The target is the Tol-Pal system-associated acyl-CoA thioesterase from Burkholderiales. The site considered here comprises a stretch of β-strand, a small part of a helix and the loops beside them, and the binder is a 64-residue minibinder. Every structure and every verdict on binding below comes from computation, not from experiment.

Target sequence: MAIETPTPLSTLDIRVYYEDTDAGGVMYYANYLKFFERGRTEWLRRLGVNQSELAAKEHRLFVIKKVEIQYRIPARLDDLLSIHSRITRLGHASITFDQSALRGNELLCQSGIQVACVDARTYRPAALTHELRTLLEKAQN

Starting binder sequence: DDVVEVVLRKKKDGTYSMDIFIKKKNQYISLTFYPEENLLANFEYVKKRYGIKKPVELEDEEDQ

A model of the two together, with the target as the first chain:
Amino acid sequence: MAIETPTPLSTLDIRVYYEDTDAGGVMYYANYLKFFERGRTEWLRRLGVNQSELAAKEHRLFVIKKVEIQYRIPARLDDLLSIHSRITRLGHASITFDQSALRGNELLCQSGIQVACVDARTYRPAALTHELRTLLEKAQN
Amino acid sequence: DDVVEVVLRKKKDGTYSMDIFIKKKNQYISLTFYPEENLLANFEYVKKRYGIKKPVELEDEEDQ
């Protein structure tokens, strides 16, 4: 039985619209990736990290390196999804997220997503800045 | 010029995987589905998205 999680989670509610579905009104895996990206964006924003400013001022971007996703139950038009996001690993130049999409208490999709930190000007790997790492470490706790 | 490779497998635990390799981006996406119908529906989407024209056969995990 799923019960209250003791760890801090970032959540984001997203309504499934026509634009999110393909033929037959089914939401495919690619749209979960979009919703998970929004979840990570809002998670960072709540820490005070605006990604466009991070790129412009600190020359750091995040790009997807690896996705493992379990697509359990299709979402449908007008479903209200709760996107849950948390960090499971903080590397030197990477962040690994555990992200899930739920409809009520029903788990629709579960994923592990590794994003790599890169220099915004060159797209070569770049270390997390000290300030950013400090914020992320606090968010793990 | 993105070369996209897709591998479909029936896994020992009865689930199905679709692994997508996007060479130009050095990107790997691994998806697990159940039942087979979900795999096939999502593969139709992937074919359209990446312009995959060749048939891709569903492989058994152990019979590589």
């Amino acid at each position: 039985m799923a019960i209250e999680t003791p760890t801090p989670l970032s959540t984001l509610d997203i309504r499934v619209y026509y634009e999110d579905t393909d033929a037959g009104g089914v939401m495919y895996y690619a749209n979960y990736l979009k919703f998970f990206e929004r979840g990570r964006t809002e998670w960072l924003r709540r820490l005070g990290v605006n990604q466009s400013e991070l790129a412009a001022k600190e020359h750091r971007l995040f790009v997807i390196k690896k996705v493992e996703i379990q697509y359990r139950i299709p979402a449908r038009l007008d479903d209200l999804l709760s996107i849950h996001s948390r960090i499971t690993r903080l590397g030197h130049a990477s962040i690994t997220f555990d992200q899930s999409a739920l409809r009520g208490n029903e788990l629709l999709c579960q994923s592990g997503i590794q994003v790599a930190c890169v220099d915004a000007r060159t797209y070569r790997p770049a270390a997390l800045t000290h300030e950013l790492r400090t914020l992320l470490e606090k968010a793990q706790n | 010029d993105d070369v996209v490779e897709v591998v479909l497998r029936k896994k020992k635990d009865g689930t199905y995987s679709m692994d997508i390799f996007i060479k130009k981006k050095n990107q790997y996406i691994s998806l697990t589905f159940y039942p087979e119908e979900n795999l096939l529906a999502n593969f139709e989407y992937v074919k359209k998205r990446y312009g995959i024209k060749k048939p891709v056969e569903l492989e058994d995990e152990e019979d590589q």

On the target, the strand runs from Ile64 to Tyr71, the helix contributes Tyr29 and Ala30, and the loops supply Asp22, Val26, Met27, Tyr28, Arg72 and Pro74. Each variant is made from the working design, meaning the best binder found up to that point. At first this is the starting sequence, which cannot be placed on the target with confidence.

The Y28N variant, altered in the binder's third strand, is predicted to bind worse than the starting design. Neither the tyrosine nor the smaller asparagine gives a reliable model of the complex, so no particular contact can be blamed. The mutation is dropped.

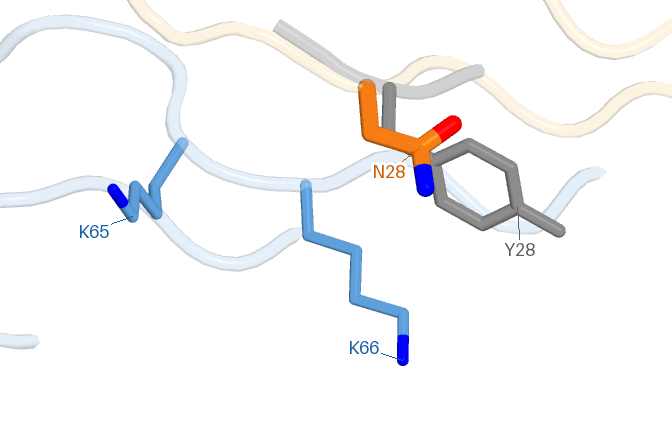
Y28N is shown with target Lys65 and Lys66, with the old side chain in gray, the new one in orange and target residues in blue. Here and below, any dashes link polar atoms that lie close in one sampled model; only those that persist from model to model count as bonds in the text.

Predicted affinity for the variant combining F33L, Y45L and R49M goes down. Two aromatic rings and a positive charge give way to nonaromatic, hydrophobic side chains, one in the binder's third strand and two in its first helix. The placement remains uncertain, and the three effects cannot be separated. The starting sequence remains the working design.

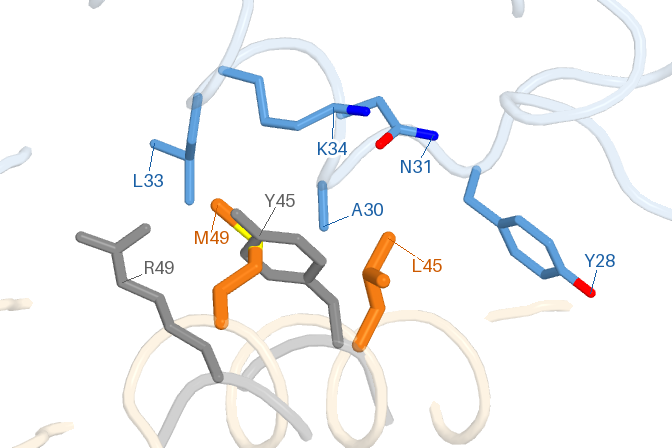
Y45L and R49M are shown with target Tyr28, Ala30, Asn31, Leu33 and Lys34, with the old binder laid onto the new pose.

Once Y28D, S30R and N38D are made, the modelled interaction is strengthened. The binder now takes a definite position, its third strand paired with the target's strand as in a β-sheet. Binder Asp28 forms backbone hydrogen bonds with target Lys65 and Val67, and binder Arg30 does so with Val67 and Ile69. Asp38, in the binder's first helix, has no lasting contact. Main-chain bonds do not reveal which new side chain helps, and all three mutations enter the working design together.

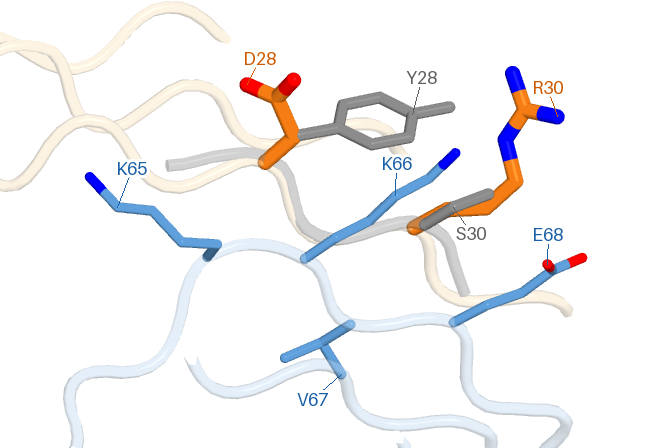
Y28D and S30R are shown beside target Lys65, Lys66, Val67 and Glu68.

Introduce L31F and the result is a large decline in predicted binding. Leu31, in the binder's paired strand, rests against target Ile69 and Tyr71, whereas with phenylalanine the complex can no longer be modelled reliably. Both side chains are hydrophobic, which suggests that the problem is the size or shape of the rigid ring. Leucine stays.

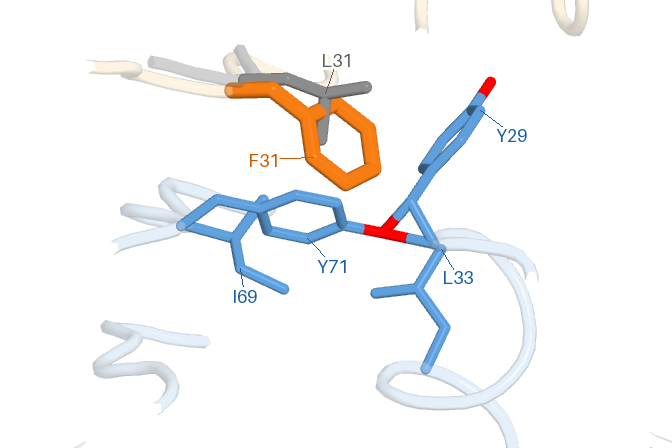
L31F is shown among target Tyr29, Leu33, Ile69 and Tyr71.

According to the prediction, P35T makes the binder better at holding the target. Neither residue at this loop position makes a persistent contact, but nearby, binder Tyr34 gains a hydrogen bond to target Gln70 and binder Asp38 settles against target Tyr71. Proline restricts the backbone, so its removal may let the loop and the adjoining helix fit more closely. P35T is carried forward.

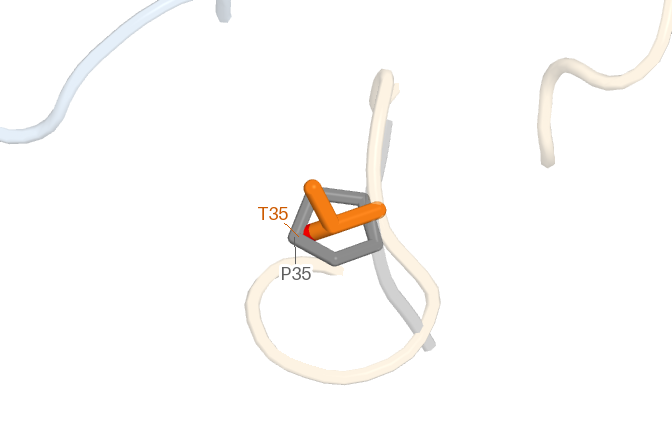
P35T is shown with no target residue close enough to be drawn.

The modelled interface after I20L, K25R and Q27S is plausibly far less stable. In the binder's third strand, Ser27 keeps the contacts of Gln27, lying against target Ile64 and hydrogen bonding to its backbone. Binder residue 20, in the second strand, loses a faint contact with target Tyr29, and loop residue 25 grazes Ile64 instead of Lys65.

Elsewhere, binder Asn26 and Asn42 gain contacts with target Lys65 and Tyr29, respectively, but the interactions that came with P35T disappear and binder Tyr45 leaves target Tyr29. Modest substitutions thus seem able to disturb distant parts of the interface, though none can be singled out. All three are discarded.

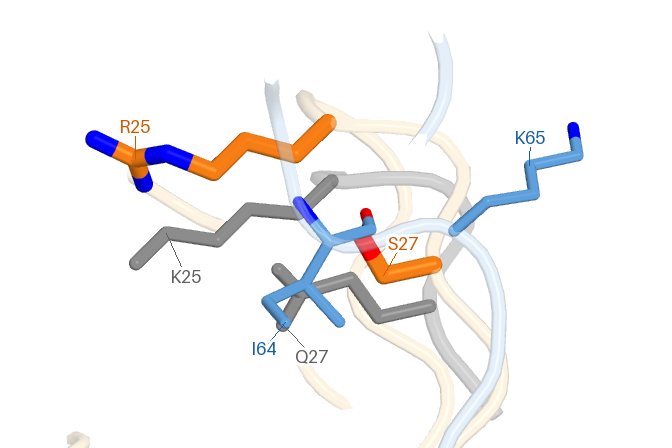
Q27S and K25R are shown with target Ile64 and Lys65.

The F33L variant is expected to bind better than the working design. Leucine, at the end of the binder's third strand, lies against target Tyr71 as phenylalanine does. Binder Asn42 gains contact with target Tyr29, while the bond from binder Tyr34 to Gln70 is lost. The smaller side chain may leave the helix more room to settle. F33L is kept, and its earlier appearance in a losing trio, on a different background, shows that a group's result need not apply to each member.

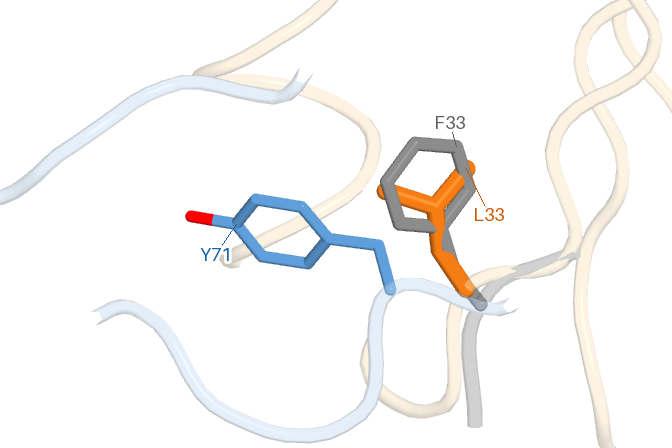
F33L is shown beside target Tyr71.

Predicted affinity for the variant with R30S, L31R and Y34R falls steeply. In the working design, binder Arg30 pairs with the target strand, Leu31 touches target Tyr29 and Ile69, and Tyr34 lies against Tyr71 and Arg72, hydrogen bonding to the latter. The variant has no dependable binding position. A charge in the hydrophobic surroundings of Leu31 is a likely cause, but the other mutations may contribute. None is retained.

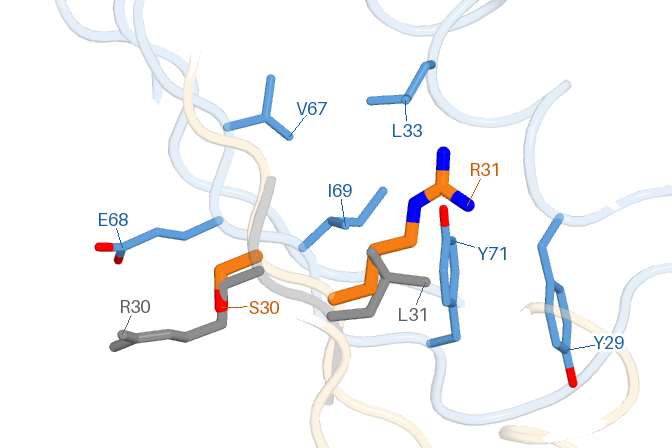
R30S and L31R are shown with target Tyr29, Leu33, Val67, Glu68, Ile69 and Tyr71.

Once N26Y is made, the computed interaction stays at about the level of the working design. Asn26, at the start of the binder's third strand, only brushes target Lys65, and the tyrosine variant makes a backbone hydrogen bond to that residue. The added bond brings no clear benefit, and the ring finds no steady packing partner. Asn26 remains.

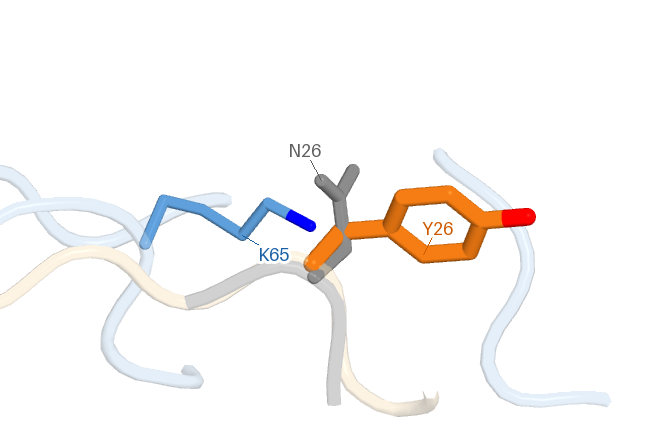
N26Y is shown next to target Lys65.

Introduce K10R, D28F and Y45H and there is no real shift in predicted binding. Binder residue 10, in the first strand, stays out of the interface. Binder Phe28 keeps the backbone bonds to target Lys65 and Val67 and adds contact with Lys66. In the helix, His45 touches target Tyr28 and Tyr29 as Tyr45 does but misses Ala30, and binder Asn42 no longer leans on Tyr29. These gains and losses may cancel, or each may be minor. The working design is unchanged.

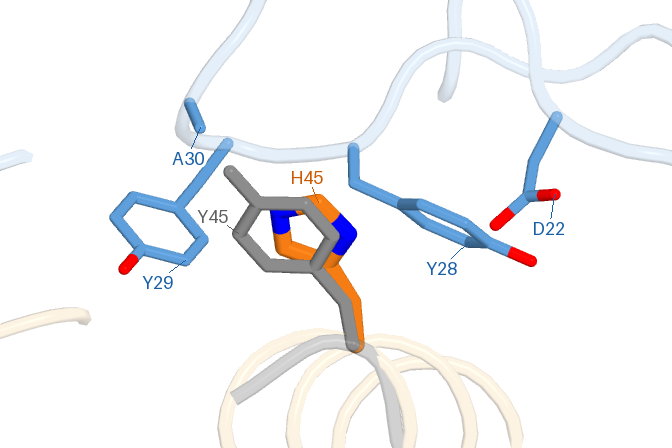
Y45H is shown with target Asp22, Tyr28, Tyr29 and Ala30.

According to the prediction, Y50L makes the binder far worse at holding the target. Tyr50, in a binder loop, makes only glancing contact with target Tyr29. Leucine makes no steady contact, and the binder docks differently. So small a lost contact hardly explains the result, and the ring may instead support the binder's own structure. Tyr50 is retained.

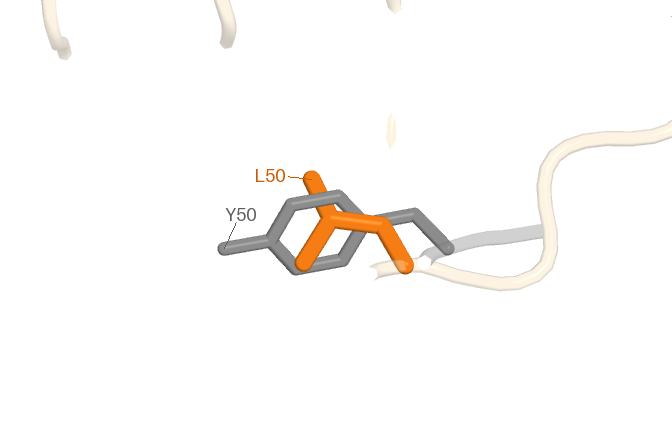
Y50L is shown with the old binder laid onto the new pose and no target residue near enough to be drawn.

The modelled interface after D38V is plausibly less stable. Valine, in the binder's first helix, keeps the contact with target Tyr71 and also reaches Pro74. However, binder Tyr34 switches its hydrogen bond from target Arg72 to Gln70, and binder Asn42 loses contact with Tyr71. The extra hydrophobic contact apparently does not repay the rearrangement of its neighbors, and Asp38 stays.

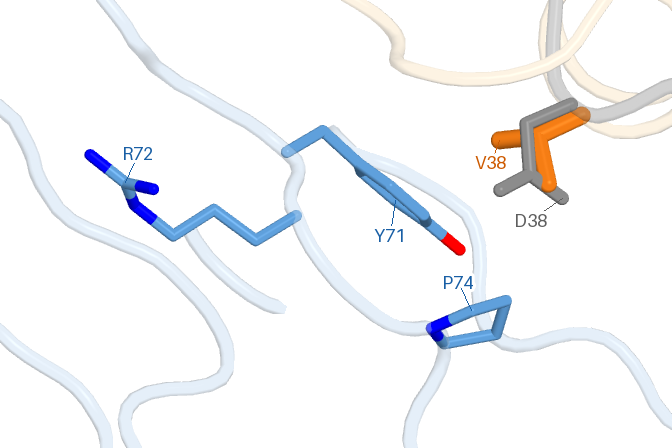
D38V is shown with target Tyr71, Arg72 and Pro74.

The variant carrying Q27V, D28M and Y45I is predicted to bind about as well as the working design. Binder Val27 still touches target Ile64 but lacks the amide that lets glutamine bond to its backbone, while Met28 preserves the strand pairing. Binder Ile45 keeps target Tyr28 and exchanges Tyr29 and Ala30 for Asp22, and binder Ala41 gains contact with target Tyr28. The mutations are not adopted. Aspartate, phenylalanine and methionine all support the same hydrogen bonds at binder position 28, as expected of a main-chain interaction.

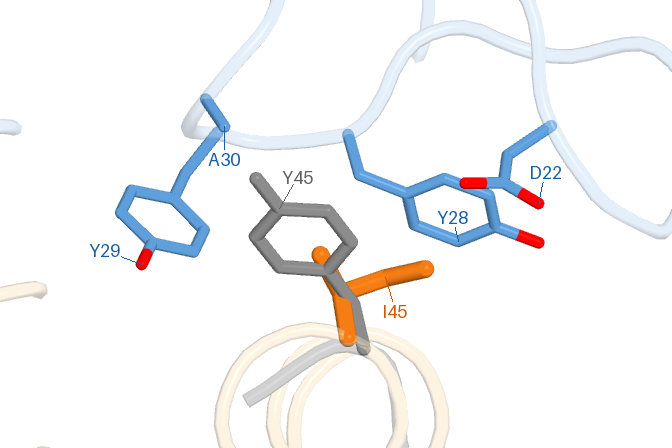
Y45I is shown with target Asp22, Tyr28, Tyr29 and Ala30.

Predicted affinity for the N42I variant drops sharply. Asn42, in the binder's first helix, sits among target Tyr28, Tyr29 and Tyr71 and hydrogen bonds to the backbone of Tyr29. Isoleucine touches Tyr29, Ala30 and Tyr71, but its side chain cannot make that bond, and the binder adopts a different pose. The small amide seems to help locate the helix, even in these aromatic surroundings. The mutation is rejected.

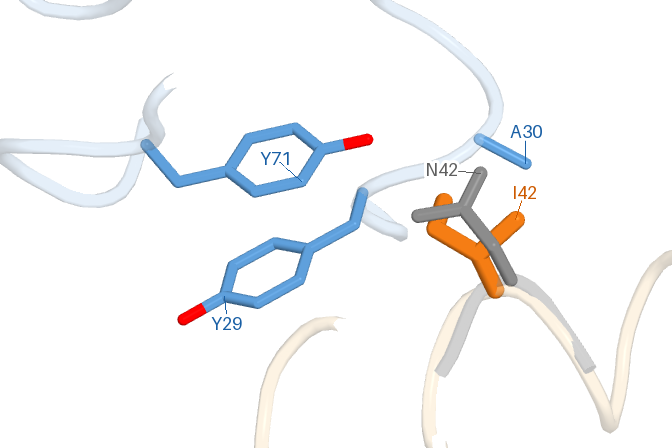
N42I is shown with target Tyr29, Ala30 and Tyr71, with the old binder laid onto the new pose.

Once A41F is made, the predicted interaction is strengthened. The methyl group of Ala41, in the same binder helix, scarcely reaches target Tyr28, whereas phenylalanine spreads across the loop residues Asp22, Val26, Met27 and Tyr28. Binder Ile20 loses contact with target Tyr29, and Asn42 with target Tyr28, but covering this unused surface with a broad ring appears to outweigh both losses. A41F joins the working design.

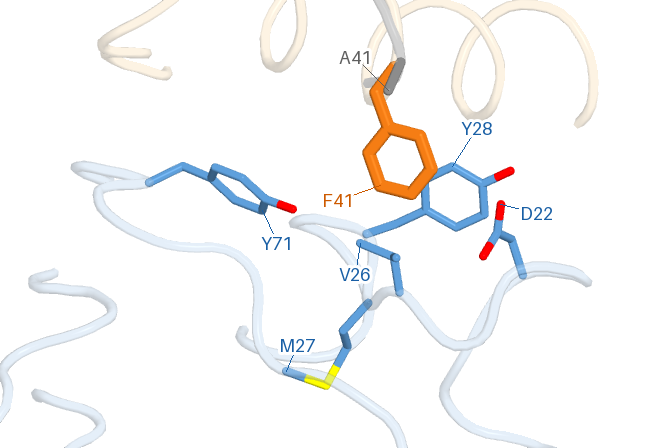
A41F is shown with target Asp22, Val26, Met27, Tyr28 and Tyr71.

Introduce Y34L and computed binding is essentially unchanged. In the loop after the binder's third strand, leucine keeps contact with target Arg72 but gives up the tyrosine's hydrogen bond to it and the contact with Tyr71. These interactions seem to add little, perhaps because water competes well for hydrogen bonds at the edge of an interface. Tyr34 stays.

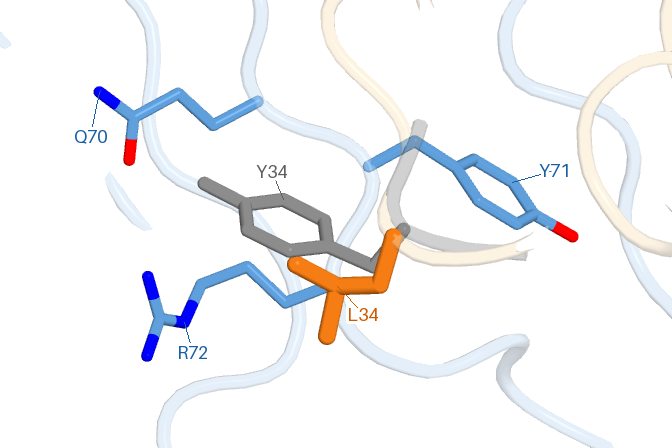
Y34L is shown beside target Gln70, Tyr71 and Arg72.

According to the prediction, N42W leaves the binder much less able to hold the target. Tryptophan touches target Tyr29 but loses both the bond to its backbone and the contact with Tyr71. Although binder Leu31 now reaches Tyr71, Asp38 parts from it, and binder Phe41 loses Asp22 and Met27. The bulky ring probably displaces the helix. Isoleucine and tryptophan differ greatly in shape yet both forfeit the same hydrogen bond, which supports a specific role for asparagine. Asn42 is kept.

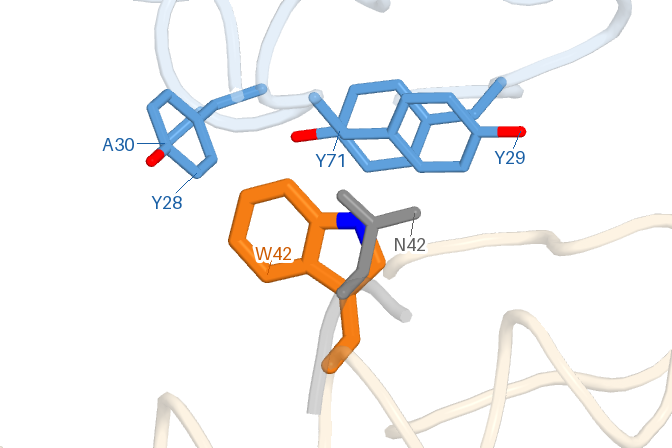
N42W is shown with target Tyr28, Tyr29, Ala30 and Tyr71.

The modelled interface after L31W is plausibly much less stable. Tryptophan keeps the leucine's contacts with target Tyr29 and Ile69 and adds Tyr71, but binder Phe41 withdraws from Val26 and Met27. As with L31F, the likely fault is a ring too large for the space, here gaining local contact at the expense of the helix. Leu31 remains.

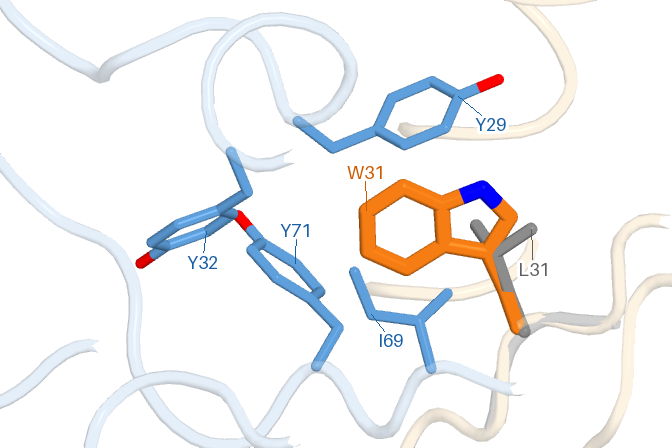
L31W is shown among target Tyr29, Tyr32, Ile69 and Tyr71.

The best design overall carries Y28D, S30R, F33L, P35T, N38D and A41F. It is predicted to bind far better than the starting sequence, and its interface is modelled with confidence.

Final binder sequence: DDVVEVVLRKKKDGTYSMDIFIKKKNQDIRLTLYTEEDLLFNFEYVKKRYGIKKPVELEDEEDQ

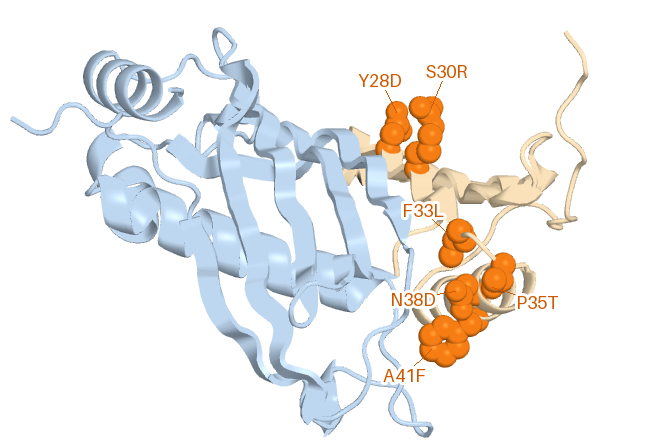
The whole final complex is shown with the target in pale blue, the binder in pale orange and the side chains that differ from the start as orange spheres.

The predictions favor a binder that pairs a strand with the target's strand and lays a helix over the adjacent tyrosines. Binder positions 28, 30 and 32 supply backbone hydrogen bonds to target Lys65, Val67, Ile69 and Tyr71. The alternating positions carry medium-sized aliphatic side chains: Ile29 against target Val67, Leu31 against Tyr29 and Ile69, and Leu33 against Tyr71. In the following binder loop, threonine is preferred to proline at 35.

On the binder's helix, the predictions favor an aromatic ring at 41 to cover target Asp22, Val26, Met27 and Tyr28, asparagine at 42 to bond to the backbone of target Tyr29, and aspartate over valine at 38. Binder Tyr45, Val46 and Lys48 complete this face around target Tyr28 and Tyr29. Binder positions 26 and 34 tolerate the replacements tried, as do 27, 28 and 45 in certain combinations.

The changes to avoid in the binder are aromatic bulk, and probably charge, at 31, hydrophobic replacements for Asn42, and leucine in place of Tyr50. In these models, a larger side chain helps where it reaches uncovered target surface while leaving the strand pairing and the Asn42 hydrogen bond intact.